Mutations in an antibody Fv designed against an archaeal PqqD family protein

The target is a PqqD family protein from Archaea: MVSLHSYPARSDDLVWRMVDGEVVILTTDGNEVHTLNRVGSEIWDLSDGTKNLEEIASLICERFEVSSEESYADALEFAEELSLKNILQVTKGSSDD

The starting Fv, with heavy chain (HC) and light chain (LC) each numbered sequentially, is: VH: QVQLVQSGAEVKKPGASVKVSCKGSGYTFSDNDLHWVRQAPGQRLEWIGEIDPRVDYPKYNQKFKGRVTLTVDISASTAYMELSSLRSEDTAVYYCARLVDDDYDYLDIWGQGTLVTVSS VL: DVVMTQSPLSLPVTPGEPASISCRSSQSLQTFDGKNLLNWYLQKPGQSPQLLIYGASNRFSGVPDRFSGSGSGTDFTLKISRVEAEDVGVYYCMQARTLPLTFGQGTKVEIK

Predicted complex (target, then binder):
């Protein structure tokens, strides 16, 4: 289950790139393409396994001048959706070994 | 010993509100998210919502959208669930439960339950 | 929402005999690292639910070893090797893969 204590990390198996500030993701089987809006692209960029969703939401709150409640909701919804698709890996601790 | 102790049974009329309390002891209350689950007579368990007490951030089952409010008072080690615009369908036992979210996610300690009866 | 389906819904058992309960989810409960976020609870008559098994196969502290869980992905099983009188009640599977948390219909285990 995704929570504010979760550490999202982009899956190693994906091909993705930034195009004009927005992320485009191709799944490993090449059958699906996902495009992220600017907020989602920023959350994706921060999802390197070193920050939990609370920390990510705080950065989004500042960068996009939105409420803390809205930034928490956006970060959690983003991480949950992509975790179910195996695009993000979500762990309970910082990405390490 | 870890415990969650809930407030007593309530009888309400349709359209009223109810506020159920859940007091934690034996652990640091802010360390764990607290979940609320209900069970209508003869029915399966149904998730209501959860609250992260560290940041006072609730999440709700959309089935209850606009009718449920989850809050915490850290200094009192107490969580609250308020359900408004009560209907007869809301008659149920309401539980609070502590989430453990280390390597897995599970509800390890449950309150004793609070019966809320909604009748004319 | 993830739909959880249990079978059987009623399970009369002779004391000392085994019992087996199936739980199926409408979506995989497996995380990328191979964990299965499926939990089993027992609700004894007049009591709150109590945790038996977490992560499909891990017995919670204090749970007798006659209880075991198995399965992965979408198909899970709870087994009781020898049912005792104290094991009567309703057994629920619950998925914790995603919110809302969802439960199976319950399996009522009773002594026949």
């Amino acid at each position: 289950m995704v929570s504010l204590h979760s550490y999202p990390a982009r899956s190693d198996d994906l091909v993705w790139r930034m195009v004009d500030g927005e992320v485009v993701i191709l799944t490993t089987d090449g059958n699906e393409v996902h495009t992220l809006n600017r907020v989602g692209s920023e959350i994706w960029d921060l999802s390197d396994g070193t920050k939990n969703l609370e920390e990510i939401a705080s950065l989004i709150c500042e960068r996009f001048e939105v409420s803390s409640e809205e930034s928490y909701a956006d970060a959690l919804e983003f991480a949950e959706e992509l975790s179910l698709k195996n695009i993000l890996q979500v762990t309970k601790g910082s990405s390490d070994d | 010993q870890v415990q969650l102790v809930q407030s007593g049974a309530e009888v309400k009329k349709p359209g009223a509100s109810v506020k159920v309390s859940c007091k934690g002891s034996g652990y640091t209350f802010s360390d764990n998210d607290l979940h609320w689950v209900r069970q209508a007579p003869g029915q399966r368990l149904e998730w209501i919502g959860e609250i992260d007490p560290r940041v006072d951030y609730p999440k709700y089952n959309q089935k209850f959208k606009g009718r449920v409010t989850l809050t915490v008072d850290i200094s009192a080690s107490t969580a609250y669930m308020e359900l408004s615009s009560l209907r007869s369908e809301d008659t149920a036992v309401y539980y609070c439960a502590r989430l453990v979210d280390d390597d897995y996610d599970y509800l390890d300690i449950w309150g004793q339950g609070t019966l809320v009866t909604v009748s004319s | 929402d993830v739909v959880m389906t249990q079978s059987p819904l009623s399970l009369p058992v002779t004391p000392g005999e085994p019992a087996s309960i199936s739980c199926r989810s409408s979506q995989s409960l497996q995380t990328f690292d191979g964990k299965n976020l499926l939990n089993w609870y027992l609700q004894k008559p007049g009591q709150s639910p109590q945790l038996l098994i977490y992560g499909a196969s891990n017995r919670f502290s204090g749970v007798p070893d006659r209880f075991s869980g198995s399965g992965s992905g979408t198909d899970f099983t709870l087994k009781i090797s020898r049912v005792e009188a104290e094991d009567v009640g309703v057994y629920y599977c619950m998925q914790a893969r995603t919110l809302p948390l969802t439960f199976g219909q319950g399996t009522k285990v009773e002594i026949k």

All structures and outcomes described here are computed predictions, and none has been tested by experiment.

Binding to the target is examined first for the LC F32L, LC L99M double mutant, and the predicted result is near parity with the starting design. In CDR-L1, LC F32 rests against target Q89, and leucine keeps that contact while also reaching target S11 and N86. In CDR-L3, LC M99 lies against target M1 as the leucine does and adds a backbone hydrogen bond to target E80. Elsewhere, HC D103 bonds to the backbone of target K92 and LC L101 meets target M1. These additions bring no clear benefit, and the starting design remains the template, the best design so far.

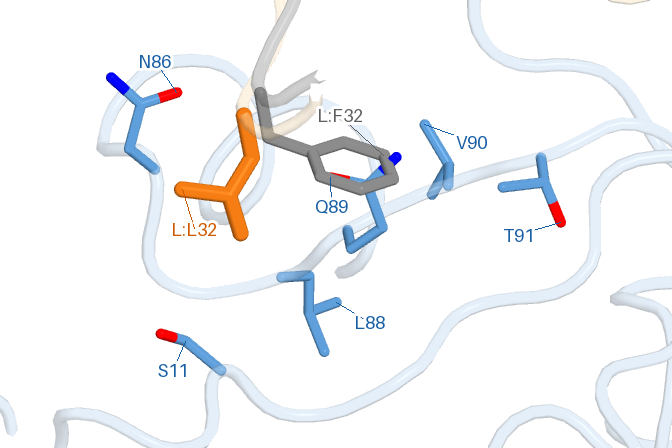
LC F32L is shown with the old side chain in gray, the new one in orange, and target residues including S11, N86 and Q89 in blue. Here and below, any dashes link polar atoms that lie close in one sampled model; the description keeps to bonds found in a majority of the models.

The LC R97Y mutant should, by prediction, bind the target much as the template does. The CDR-L3 arginine hydrogen bonds to the backbone and side chain of target S83 and leans on target L84, whereas tyrosine only grazes target M1 and L84. LC T98 also loses contact with target L84, while HC V55 gains contact with target Y72. The contacts do not clearly explain why the lost hydrogen bonds cost so little. The mutation is not kept.

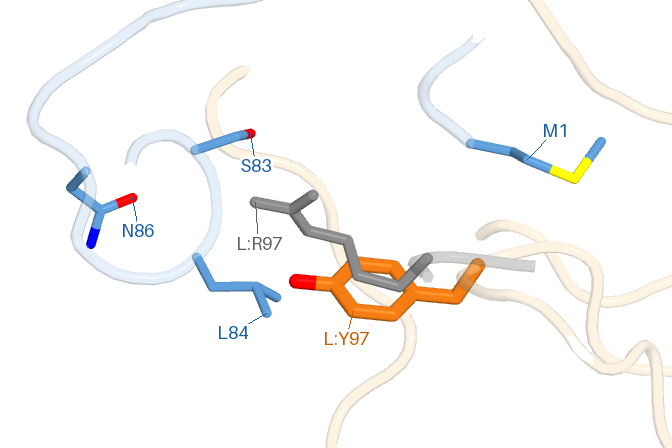
LC R97Y is shown with target M1, S83, L84 and N86.

Once LC A96K is introduced, the modelled interaction with the target weakens sharply. The CDR-L3 alanine forms a main-chain hydrogen bond with the backbone of target M1, and the lysine mutant cannot be placed reliably on the target. Such a close backbone approach probably leaves little room for a long, charged side chain. Alanine is retained.

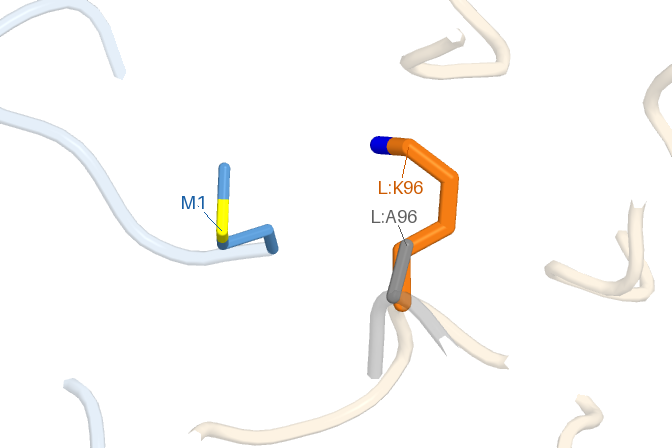
LC A96K is shown with target M1.

According to the prediction, the HC Y57F mutant binds the target better than the template. The CDR-H2 tyrosine sits against target L4, Y72 and L76. Phenylalanine keeps these contacts and extends them to target E69 and A73. Removing the hydroxyl plausibly lets the ring settle against this largely nonpolar helical surface without burying a polar group. LC L101 also gains contact with target M1. This mutant becomes the template.

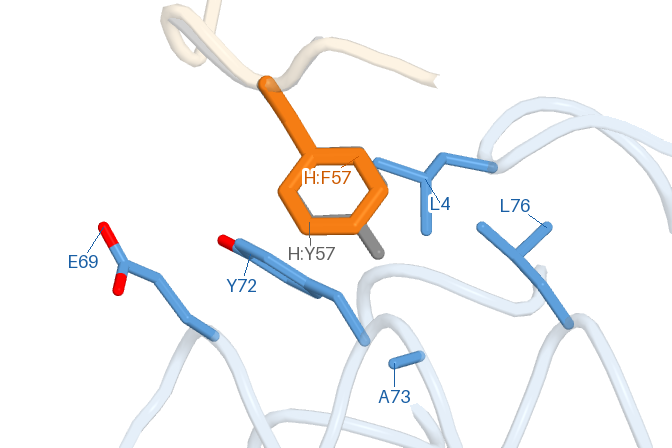
HC Y57F is shown with target L4, E69, Y72, A73 and L76.

With HC V100D and LC L37Y, the binder is predicted to hold the target more firmly. Neither valine nor aspartate at HC 100, in CDR-H3, makes a lasting target contact. In CDR-L1, LC L37 brushes target M1, and tyrosine brushes both M1 and K92. The clearest change is a new hydrogen bond from the backbone of HC D101 to target K92, which suggests an indirect effect on the position of CDR-H3. The gain cannot be assigned to either mutation alone, and both enter the template.

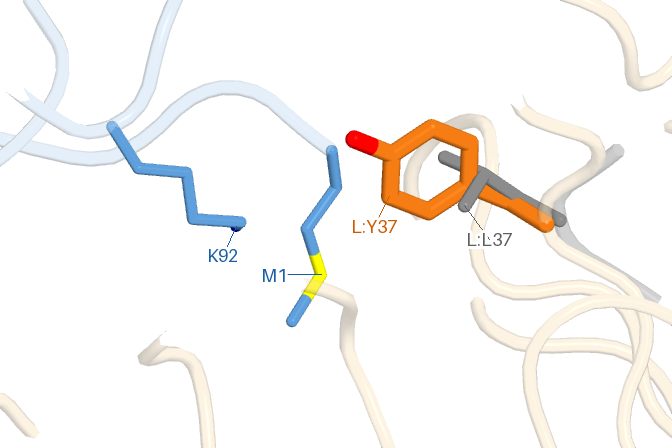
LC L37Y is shown with target M1 and K92.

The computed outcome of HC D31K for engagement of the target is essentially no change. Neither side chain at this CDR-H1 position engages the target consistently, which may be why charge reversal is tolerated. The backbone of HC Y104 gains a hydrogen bond to target K92, while HC D52 loses its bond to target H5. The template is unchanged.

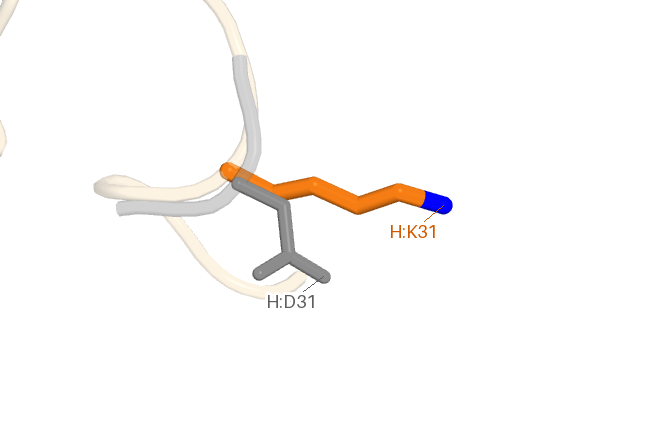
HC D31K is shown, with no target residue near enough to be drawn.

Binding is next examined for the reversion HC F57Y, and the predicted result is a loss relative to the template. Phenylalanine here covers target E69, Y72, A73 and L76. Tyrosine returns to target L4, Y72 and L76, giving up E69 and A73. The same preference thus appears in a different background, supporting the inference that the hydroxyl hinders seating on the helix. Phenylalanine stays.

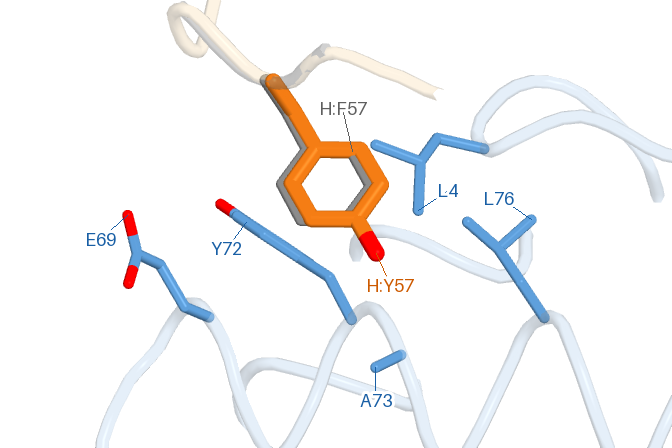
HC F57Y is shown with target L4, E69, Y72, A73 and L76.

The LC R97Q mutant is expected to bind the target less avidly than the template. Arginine hydrogen bonds to the backbone of target S83 and lies against target L84, but the shorter glutamine makes only glancing contact with target M1 and L84. Tyrosine gives up the same interactions without penalty in the starting design, so their loss is not a full explanation. Side-chain size or the changed template may also matter. Arginine is retained.

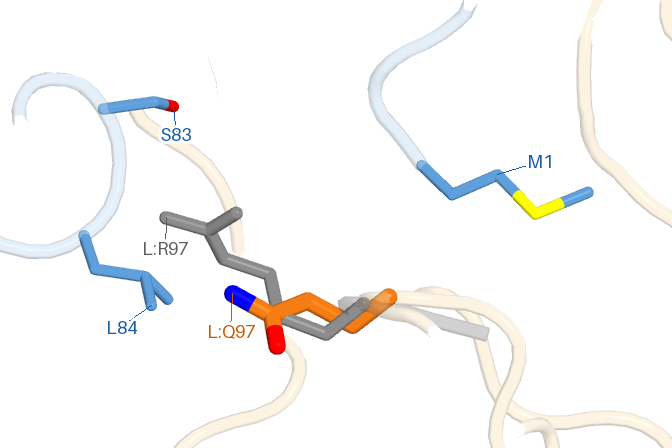
LC R97Q is shown with target M1, S83 and L84.

Once HC D52N is introduced in CDR-H2, the predicted interaction becomes much weaker. Both aspartate and asparagine hydrogen bond to target H5, so the main local difference is the missing negative charge. Farther away, the bonds from HC D101 to target K92 and from LC R97 to target S83 disappear. LC R97 instead forms a main-chain bond with target M1, and HC V55 meets target E54. The carboxylate may help organize its loop and thereby the wider interface, although the contacts do not establish this. The mutation is discarded.

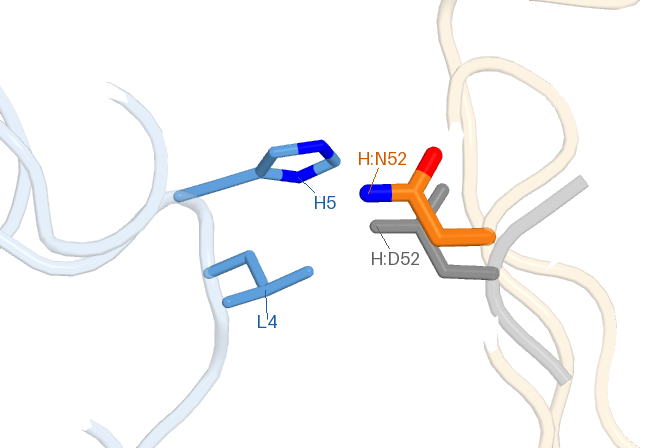
HC D52N is shown with target L4 and H5.

According to the prediction, the HC P53L mutant binds better than the template. Neither residue at this CDR-H2 position is in steady contact with the target, and the only contact change is that HC R54 no longer lies against target H5. The contacts therefore do not account for the gain. Replacing proline may relax the backbone of the loop that presents HC R54 and HC F57. This mutant becomes the template.

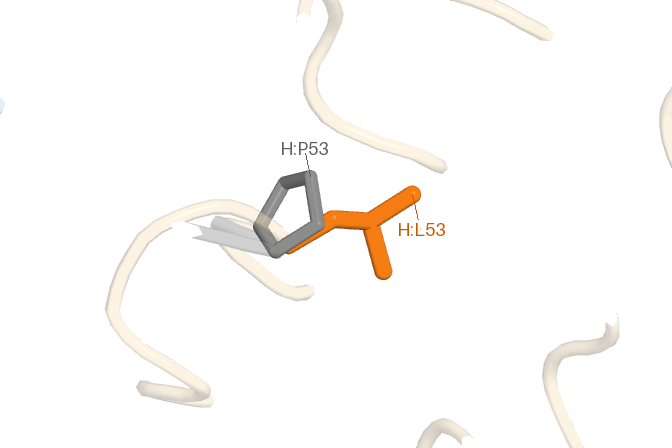
HC P53L is shown, with no target residue within drawing distance.

With HC F57W, the modelled binder holds the target less firmly. Tryptophan keeps the phenylalanine contacts with target Y72 and A73 but loses those with E69 and L76, while HC R54 again rests on target H5. The larger ring reaches less of the helix, which suggests that shape matters more here than added hydrophobic bulk. The template keeps phenylalanine.

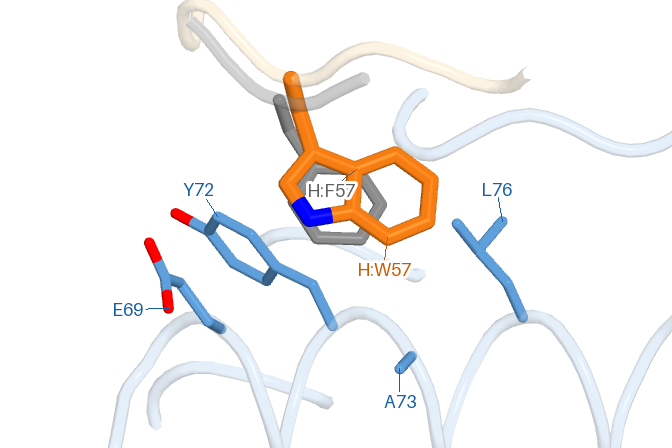
HC F57W is shown with target E69, Y72, A73 and L76.

The predicted outcome of LC F32R for engagement of the target is a loss. Phenylalanine lies across target strand residues Q89 and T91. Arginine keeps Q89, forms a salt bridge with target D13, and both touches target N86 and bonds to its backbone. However, the T91 contact is lost, as is that between LC L101 and target M1. The new polar interactions may not repay the cost of desolvating a charge, and the earlier tolerance of leucine, albeit in a double mutant, fits a preference for nonpolar residues. The mutation is not kept.

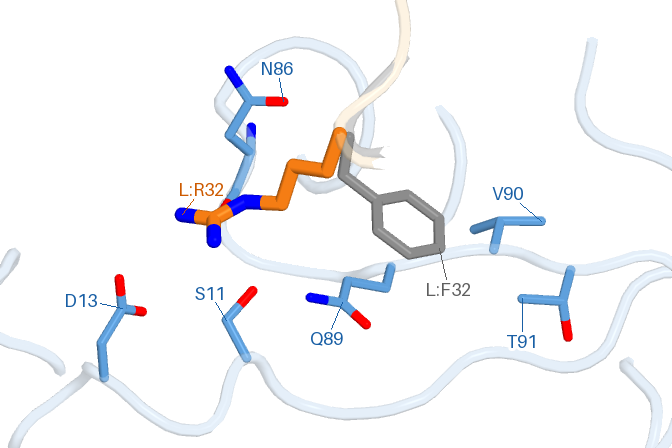
LC F32R is shown with target residues including D13, N86, Q89 and T91.

Binding is then examined for the HC F57Y, HC D105L double mutant, and the computed result is a large loss relative to the template. In the template, HC F57 covers the helix from target E69 to L76. HC D105, in CDR-H3, touches target M1, hydrogen bonds to its backbone and forms a salt bridge with target K92. The mutant has no dependable bound structure. Leucine can supply neither polar interaction and probably adds to the penalty already seen for tyrosine, but its effect is not isolated. Neither mutation is carried forward.

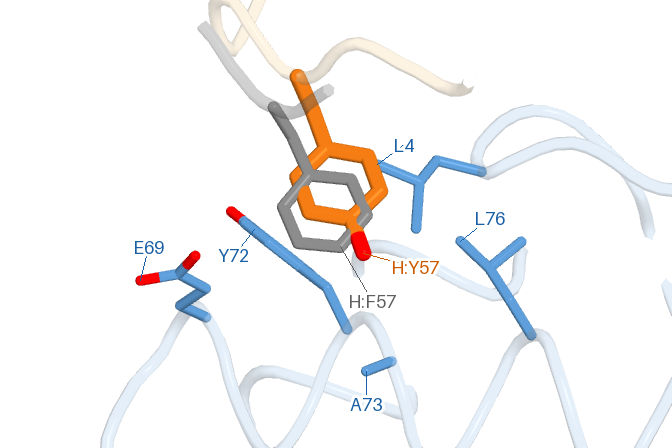
HC F57Y is shown among target L4, E69, Y72, A73 and L76.

The HC S30T mutant is expected to bind about as well as the template. Neither of these small hydroxyl-bearing residues in CDR-H1 has a persistent contact with the target. HC R54 loses its hydrogen bond to target H5 at little apparent cost. Serine is retained.

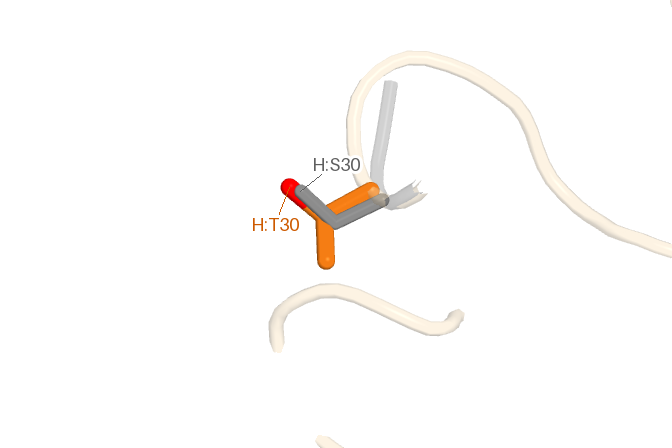
HC S30T is shown, with no target residue close enough to appear.

Once HC D31K is introduced into the current template, the predicted interaction persists largely unaltered. As before, neither aspartate nor lysine holds a contact with the target, and this time no other contact shifts. The position again appears indifferent to the sign of its charge, and the template stands.

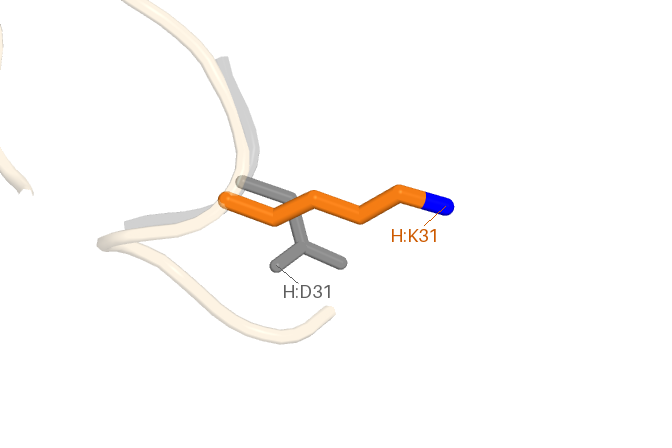
HC D31K is shown in the current template, with no target residue near enough to be drawn.

The best design overall carries HC P53L, HC Y57F, HC V100D and LC L37Y. It is predicted to bind far better than the starting design, and its interface is modelled with confidence. Its sequence is: VH: QVQLVQSGAEVKKPGASVKVSCKGSGYTFSDNDLHWVRQAPGQRLEWIGEIDLRVDFPKYNQKFKGRVTLTVDISASTAYMELSSLRSEDTAVYYCARLDDDDYDYLDIWGQGTLVTVSS VL: DVVMTQSPLSLPVTPGEPASISCRSSQSLQTFDGKNYLNWYLQKPGQSPQLLIYGASNRFSGVPDRFSGSGSGTDFTLKISRVEAEDVGVYYCMQARTLPLTFGQGTKVEIK

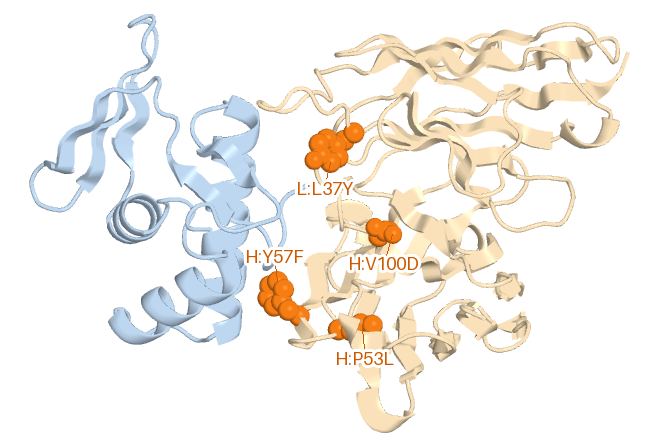
The final complex is shown with the target in pale blue, the binder in pale orange, and side chains that differ from the start as orange spheres.

The predictions favor a binder that engages the target's helical surface together with target M1 and K92. The helix bearing target E69, Y72, A73 and L76 is best served by phenylalanine at HC 57, while LC R97 and LC T98 supply hydrogen bonds to target S83 and E80 and rest on L84. Target M1 is surrounded by HC H35, HC L99, LC L99 and LC L101, with its backbone held by the small LC A96 and by HC D105, whose carboxylate also pairs with target K92. Aspartate is strongly favored over asparagine at HC 52, near the salt bridge from HC R54 to target E54, and a nonpolar residue suits LC 32 beside target Q89. Leucine at HC 53 and the pairing of HC D100 with LC Y37 are favored despite little direct contact.

The predictions disfavor tyrosine or tryptophan at HC 57, lysine at LC 96, glutamine at LC 97, arginine at LC 32 and, less certainly, leucine at HC 105. The mutations tried at HC 30 and HC 31 make little difference, and added contacts alone are an unreliable guide to better predicted binding.